# Minibinder design against dTDP-4-amino-4,6-dideoxygalactose transaminase

The target was dTDP-4-amino-4,6-dideoxygalactose transaminase from the Terrabacteria group.

Target sequence: MNPGATGTRTVPLTSVEVGEDAERLVLEVMRSGMLAQGTMVARLEDAFAQVIGVEHVVAVSNGTVALTAALRAAGIGPGDEVITTAFSFNATLNAILEVGAVARFADIGPDCTIDPDSAAALVNPRTAALMPVHLYGAPADMTALTELARRHGLAVIEDAAQAHGACHRGRAVGSFGVGAFSLYGTKNITCGEGGLVTTDDAALADRLRLLRNQGMRRRYEYEAVGYNWRLTDLQAAVAVPQVDRIATILERRTAHARTLNRALADVPGLVLPTEPHDGVHAWHQYTVRVTAEAGVGRDELGARLTEAGVGHGVYYPRLMYDHECYRQHPGVRPDPAPHAAAACAQVLSLPVHPGLDERDLDQVGMSVRRALGA

Starting binder: MRRERRKRKRKLEEEIREDFKKYEKRIFEEYENGDPEALEEYEFLKRILKIVLDLLMGVPDDS

Predicted structure:
Amino acid sequence: MNPGATGTRTVPLTSVEVGEDAERLVLEVMRSGMLAQGTMVARLEDAFAQVIGVEHVVAVSNGTVALTAALRAAGIGPGDEVITTAFSFNATLNAILEVGAVARFADIGPDCTIDPDSAAALVNPRTAALMPVHLYGAPADMTALTELARRHGLAVIEDAAQAHGACHRGRAVGSFGVGAFSLYGTKNITCGEGGLVTTDDAALADRLRLLRNQGMRRRYEYEAVGYNWRLTDLQAAVAVPQVDRIATILERRTAHARTLNRALADVPGLVLPTEPHDGVHAWHQYTVRVTAEAGVGRDELGARLTEAGVGHGVYYPRLMYDHECYRQHPGVRPDPAPHAAAACAQVLSLPVHPGLDERDLDQVGMSVRRALGA
Amino acid sequence: MRRERRKRKRKLEEEIREDFKKYEKRIFEEYENGDPEALEEYEFLKRILKIVLDLLMGVPDDS
């Protein structure tokens, strides 16, 4: 397990440690013999409801299911259009297609979240919902988006998979509409695989619980067509202590992002991520944009960081719909998104996870500077 | 201290796997008593157990 004979440090892009409190809860669940959905899932739902400031949380199998369930419980389906961003992970698009709706794609602003003016231009009589993505943990402009939705009678489905605990003007993301969160392995809070749906709408929450459990309220009495979208108590036991620590997780990630911003502030050709003026960034990712002024392209910078032992990733190298599997799909309506297309060529994410120490952050900063000749 | 931590983690994993064997025994009895869905639940939870153990041991592989 030697990180190298020359003494070069390795700084991974992600690191996950769940803690001894999770170990104790997992043992408690194992000893109970109740491993499937039960009281630990309910405890997770209650704890997350307190964090987001909503009345209801429904745990589900994964983040894509959370998006699909939110759309379906909101009544979105065939004949409807959903306006989302052109710049996200494909689960956002796949959920829209799964419910039989048509996806429309707004361009992005400087923080890589949906541009409300671009979204407004796409509204038409078939538009049923807005689906902003709080990308990298940056809160979208929920003031503008909720006003747009109110004006046109649209549902709001927040893709908050990367944004646990992010806030816009004092309100947590996932509280503006129906929120969908991921508990996937590299998220700020994880149980390996899992999802959470957040809402203040009691009827919607009831529909979600029916959908999650085969459409049953009573054993073998079916009230709706449903699915096995349940989260297990075993998984929930891992997640509960992390929900309890979410403020500490965000504080640490924020401190790391600020340190990187200071270290890279004067590097020509790098556009650094910024904190929202009236909000809280969750810093799931610390993403720079590499412009022509840097003198080294985004992919070459990545290659040099690999040689330096610094983890990195490209999120995302192509527009969400720019893949063969979507080219002829009747639910995909490609809309021009020149700012998103530019971001695809420029973005590079650097380590920001809570496990970094001061030497790791120094290595990230120095490695980027060296790679760019700064 | 790292050696003590690794010993604690191995003991934790052994304890979890032993408790799962007890659950496994109950599930096989349910299957023998005519609940054919018990095996599907077992296979699902076995997969979930692996995911959870990887997280607890600090070796998750999601790439």

Every structure here was predicted, and every verdict on binding was computed from those structures rather than measured.

## The end of helix 2 and the tail

The first candidate, L55->V, left predicted binding about where it had started. In the binder's helix 2, leucine had rested against target C191 and G192. The shorter valine only grazed these and their neighbours, with little apparent cost. The starting design remained the incumbent.

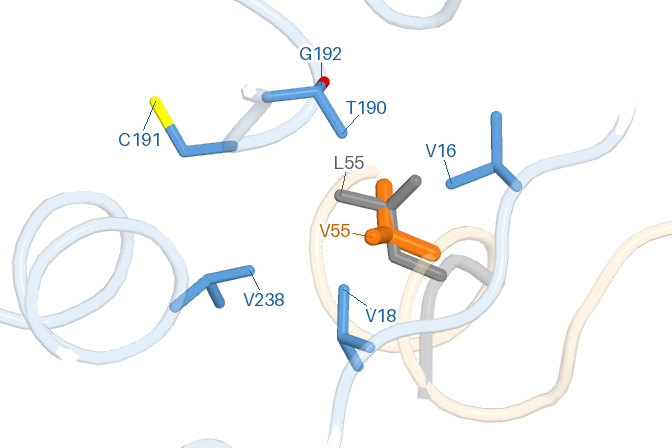
L55->V beside target V16, V18, T190, C191, G192 and V238, with the old side chain gray, the new one orange and target residues blue. Each close-up shows one of several predicted models, with close polar atoms joined by dashes; the text counts only contacts that most of the models share.

D62->K also ranked level with the incumbent and was not kept. Neither side chain at this tail position made lasting contact with the target, which may be why reversing the charge mattered so little.

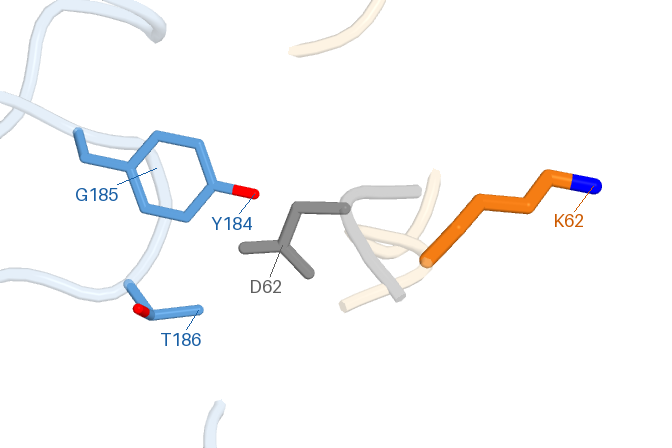
D62->K near target Y184, G185 and T186.

## Helix 1 along the target's E20–R31 stretch

Pairing R8->L with L12->R brought a large predicted loss. Binder R8 had formed salt bridges with target E20 and E23, whereas leucine made no steady contact. At position 12, arginine still lay against target E23 and L27, but put a charge beside that leucine. Either lost charge pairing or poorer nonpolar packing could have been responsible.

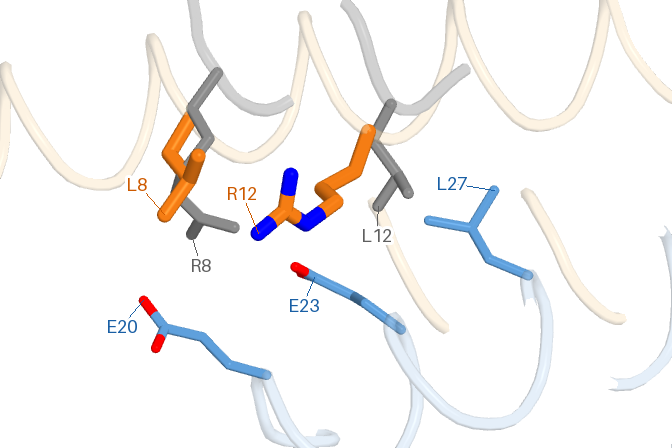
R8->L and L12->R with target E20, E23 and L27.

The candidate with L12->F and R26->Q ranked far lower as well. Phenylalanine kept the leucine's partners, target E23 and L27, while glutamine gave up the arginine's light contact with target G33. Binder I16 also lost target M30, hinting that the ring disturbed nearby packing, though the two changes could not be separated.

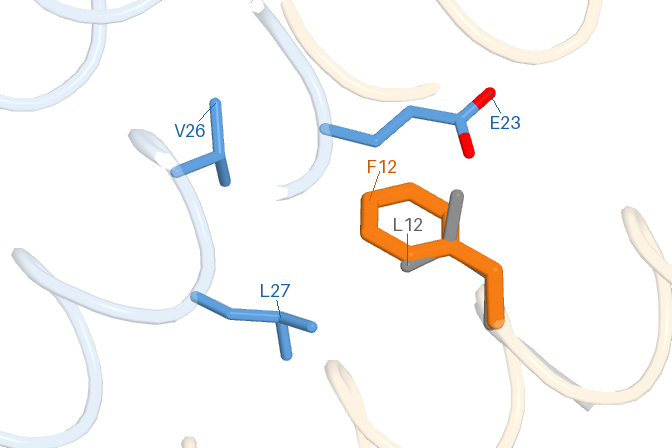
L12->F against target E23, V26 and L27.

D19->Y gave a predicted gain and became the incumbent. Aspartate had touched target M30; tyrosine packed against both M30 and R31. An aromatic ring probably suited the methionine and the arginine's long side chain better than a short, charged group did.

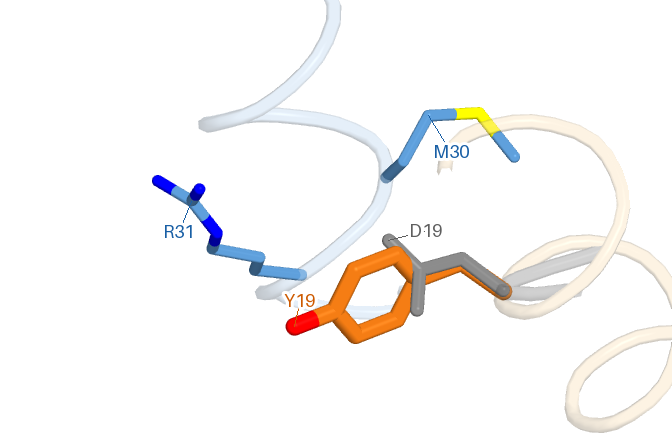
D19->Y alongside target M30 and R31.

## The tail and the helical faces

Adding D61->P made no real difference to the ranking, so it was set aside. Proline settled against target G185, where aspartate had found no regular partner, but this contact was apparently too little to matter.

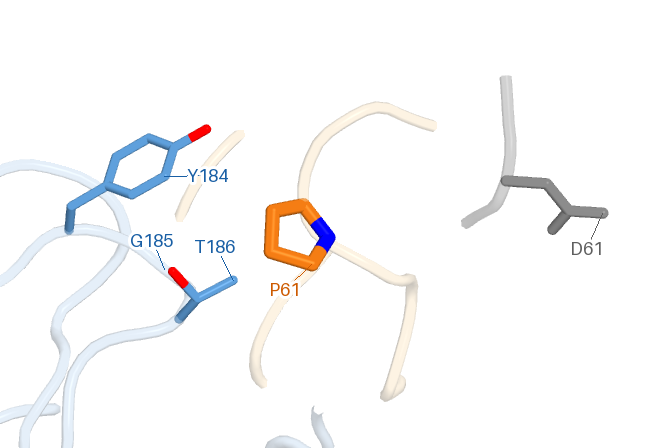
D61->P near target Y184, G185 and T186, with the old binder laid onto the new pose.

L12->F, this time with E15->Q, was expected to hurt. The ring added target V26 to its contacts with E23 and L27. Glutamine stayed against target L27 but, being neutral, lost the salt bridge to R31. Both candidates containing F12 had now fallen behind, although each carried another change that might explain it.

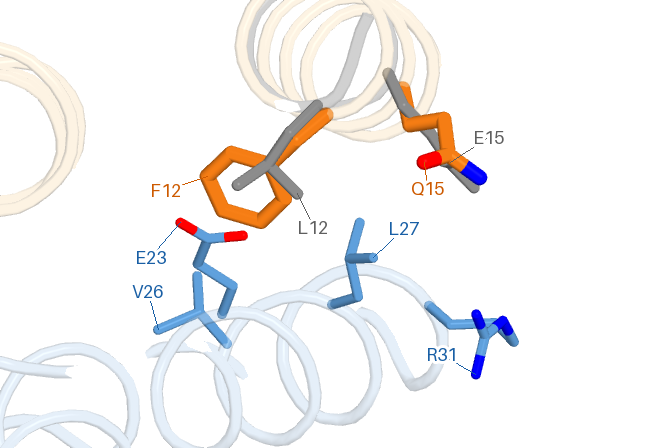
L12->F and E15->Q with target E23, V26, L27 and R31.

With V52->A alone, the binder was far less likely to bind, by the model. Valine in helix 2 had nestled among target V26, L234, Q235 and V238; with alanine, no reliable binding arrangement emerged. Removing two methyl groups probably left a central, largely nonpolar pocket underfilled.

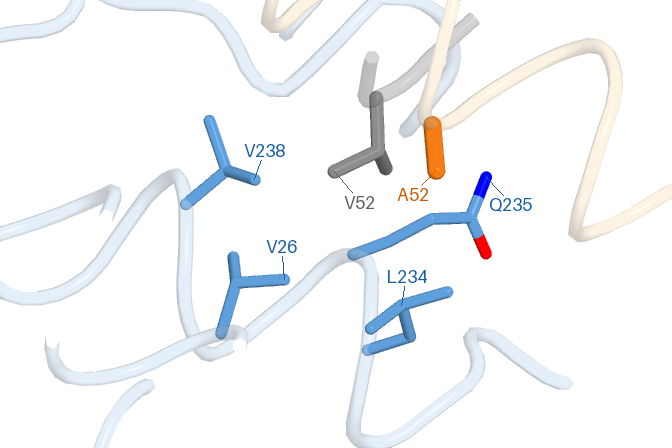
V52->A among target V26, L234, Q235 and V238.

R8->Y with Y23->W produced neither a predicted gain nor a loss, and the incumbent stayed. Tyrosine at position 8 only brushed target E23, but binder R5 took over the salt bridges to E20 and E23, possibly compensating. Tryptophan covered target L35, as the original tyrosine had.

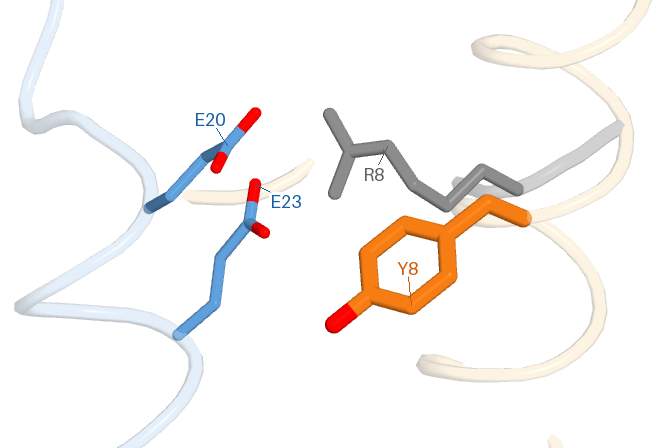
R8->Y near target E20 and E23.

The combination of F20->L and L55->I ranked much lower. Binder F20 had lain across target M30 and L35, and leucine held neither. Isoleucine at position 55 kept target G192 and reached V16, V18, G185 and T190. The binder shifted, losing Y19's packing on target R31, Y23's on L35, and R26's hydrogen bond to the G33 backbone. Since position 55 had tolerated valine, the missing ring was the likelier, though unproven, cause.

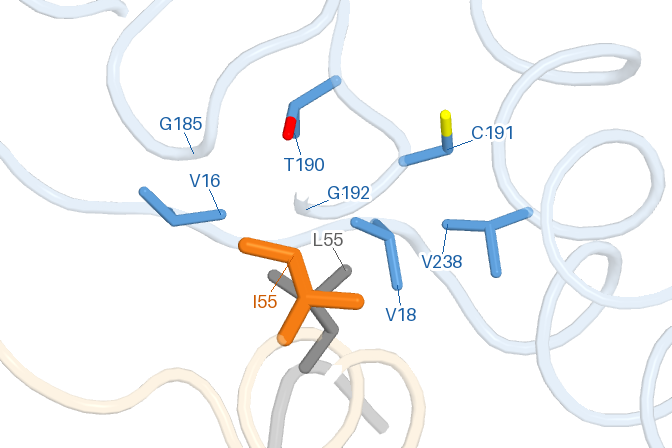
L55->I among target V16, V18, G185, T190, C191, G192 and V238.

## Helix 2, the tail and the patch around target L35

Together, L45->M and D61->P were expected to help, and both entered the incumbent alongside Y19. The longer, flexible methionine kept the leucine's contacts with target L35 and T232 and added A36. Proline now lay against target V16, G185 and T186. D61->P alone had been neutral, which pointed to the methionine or to the pairing, but M45 was never tested without it.

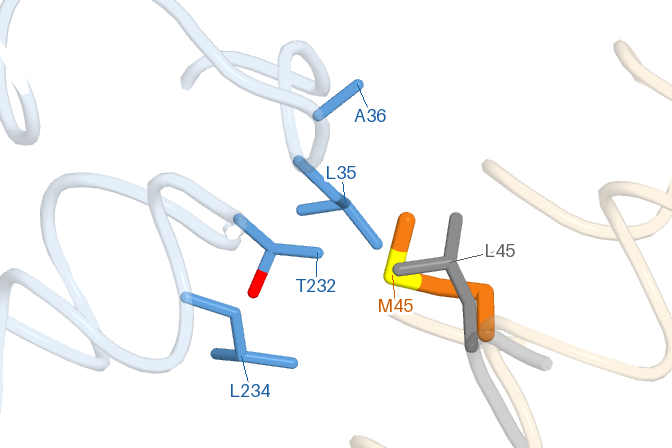
L45->M with target L35, A36, T232 and L234.

A predicted loss followed L56->F with M57->F. Position 56 kept target E23 and V26 and gained V18 and A22, while position 57 stayed clear of the target. However, binder I16 lost target V26, and binder V52 lost target Q235. The added bulk may have gained contacts at the edge while loosening the centre.

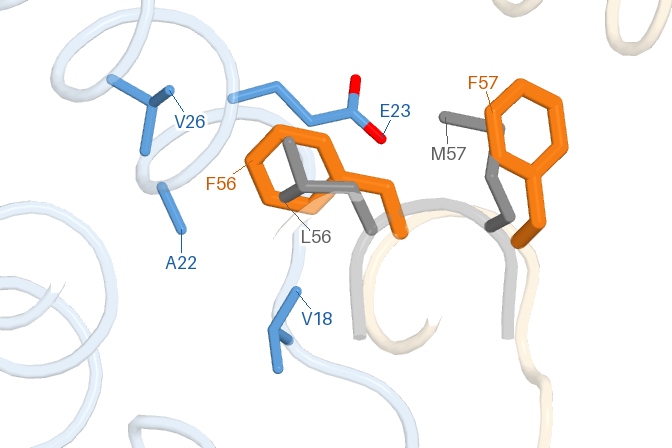
L56->F and M57->F with target V18, A22, E23 and V26.

P60->A left the ranking essentially unchanged and was not adopted. Neither residue engaged the target consistently, and the tail did not appear to need proline's rigidity here.

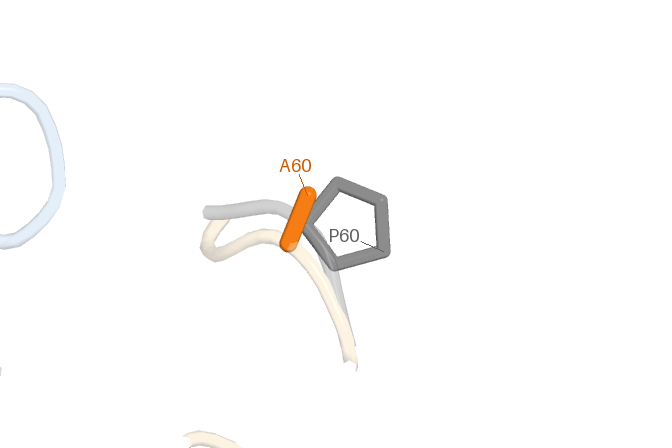
P60->A, with no target residue close enough to be drawn.

Y23->L made the binder less likely to bind, by the model. Leucine still touched target L35, but binder M45 lost its contact with target T232. Since tryptophan had been tolerated here in a paired change, a broad aromatic side chain may have supported this patch better than a smaller aliphatic one.

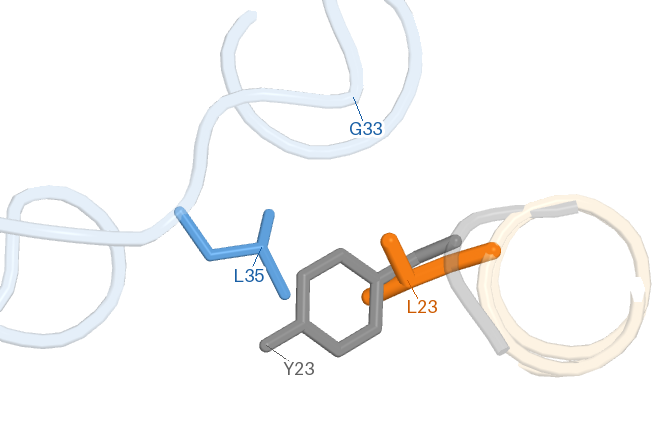
Y23->L beside target G33 and L35.

The candidate carrying F44->H and L49->V ranked about even and was not retained. Histidine only skimmed target T232, where phenylalanine had packed, and valine preserved the contact with target L234. A new salt bridge from binder R47 to target E193 may have offset the lighter packing.

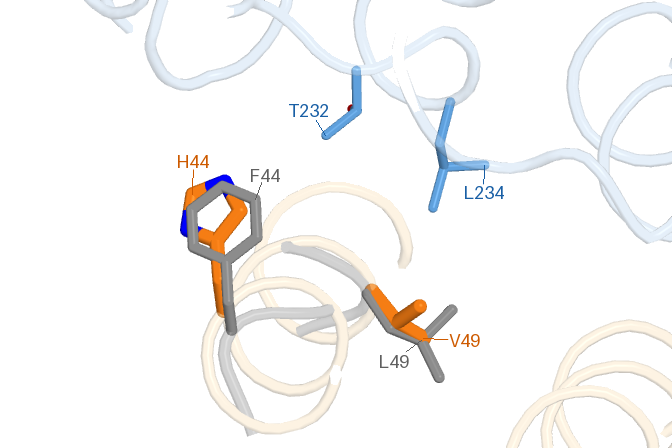
F44->H and L49->V with target T232 and L234.

## The pocket by target L234 and Q235

L12->R with V52->L was expected to hurt badly. The model found no dependable placement for the binder, so there were no new contacts to compare. Leucine may have overfilled the pocket at target V26, L234, Q235 and V238 that alanine seemed too small for. Yet R12 had also appeared in an earlier large predicted loss, so the cause remained open.

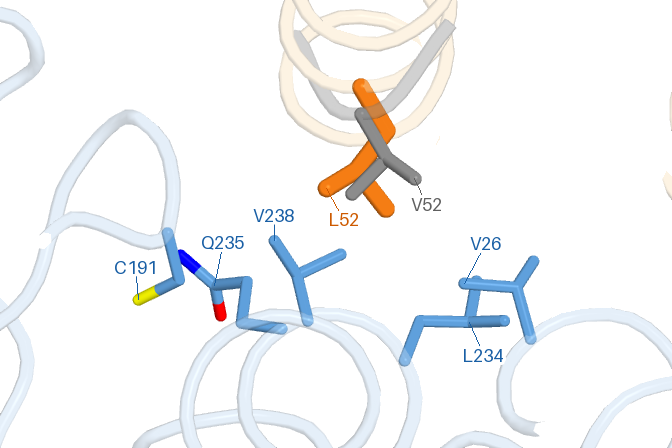
V52->L with target V26, C191, L234, Q235 and V238.

For I48->M, predicted binding held steady, and the incumbent stood. Isoleucine had contacted target L234 and Q235, while methionine retained only Q235. This position appeared to allow some variation in nonpolar shape.

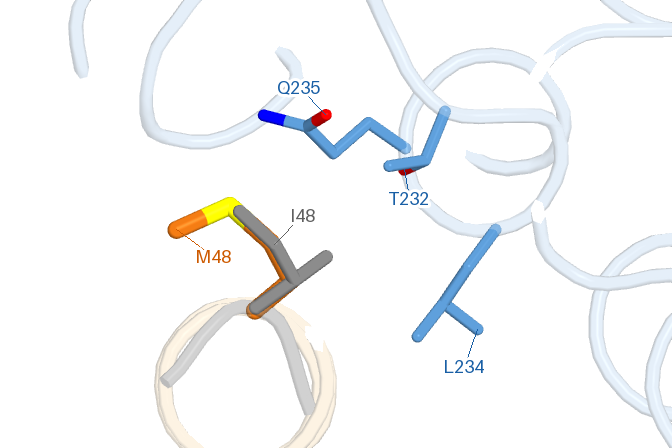
I48->M near target T232, L234 and Q235.

## The whole interface

The best design carried D19->Y, L45->M and D61->P. It ranked higher than the start, and its interface was predicted with confidence.

Final binder: MRRERRKRKRKLEEEIREYFKKYEKRIFEEYENGDPEALEEYEFMKRILKIVLDLLMGVPPDS

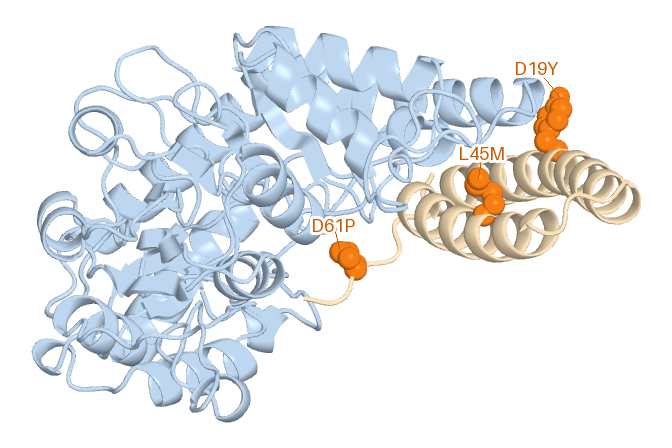
The final complex, with the target pale blue, the binder pale orange and the side chains that differ from the start as orange spheres.

The predictions favored a closely fitted nonpolar centre. Valine at binder position 52, facing target V26, L234, Q235 and V238, was the clearest requirement. Around target M30, R31 and L35, they favored aromatic side chains at binder positions 19, 20 and 23, with the evidence for F20 coming only from a paired change. Methionine at 45, reaching target A36, was favored together with proline at 61 against the target's loops.

Along helix 1, the best design kept leucine at 12 against target L27, a positive side chain near target E20 and E23, and glutamate at 15 opposite target R31, although none was tested alone. Binder positions 44, 48, 49, 55, 60 and 62 tolerated the changes tried in level-ranking candidates, without any predicted benefit.

The model argued most directly against shrinking V52 or replacing binder Y23 with leucine. Paired changes also counselled against arginine or phenylalanine at 12, leucine at 20 or 52, and phenylalanines at 56 and 57. Extra contacts at the edge did not by themselves improve predicted binding, so the predictions favored adding them only while the central packing stayed intact.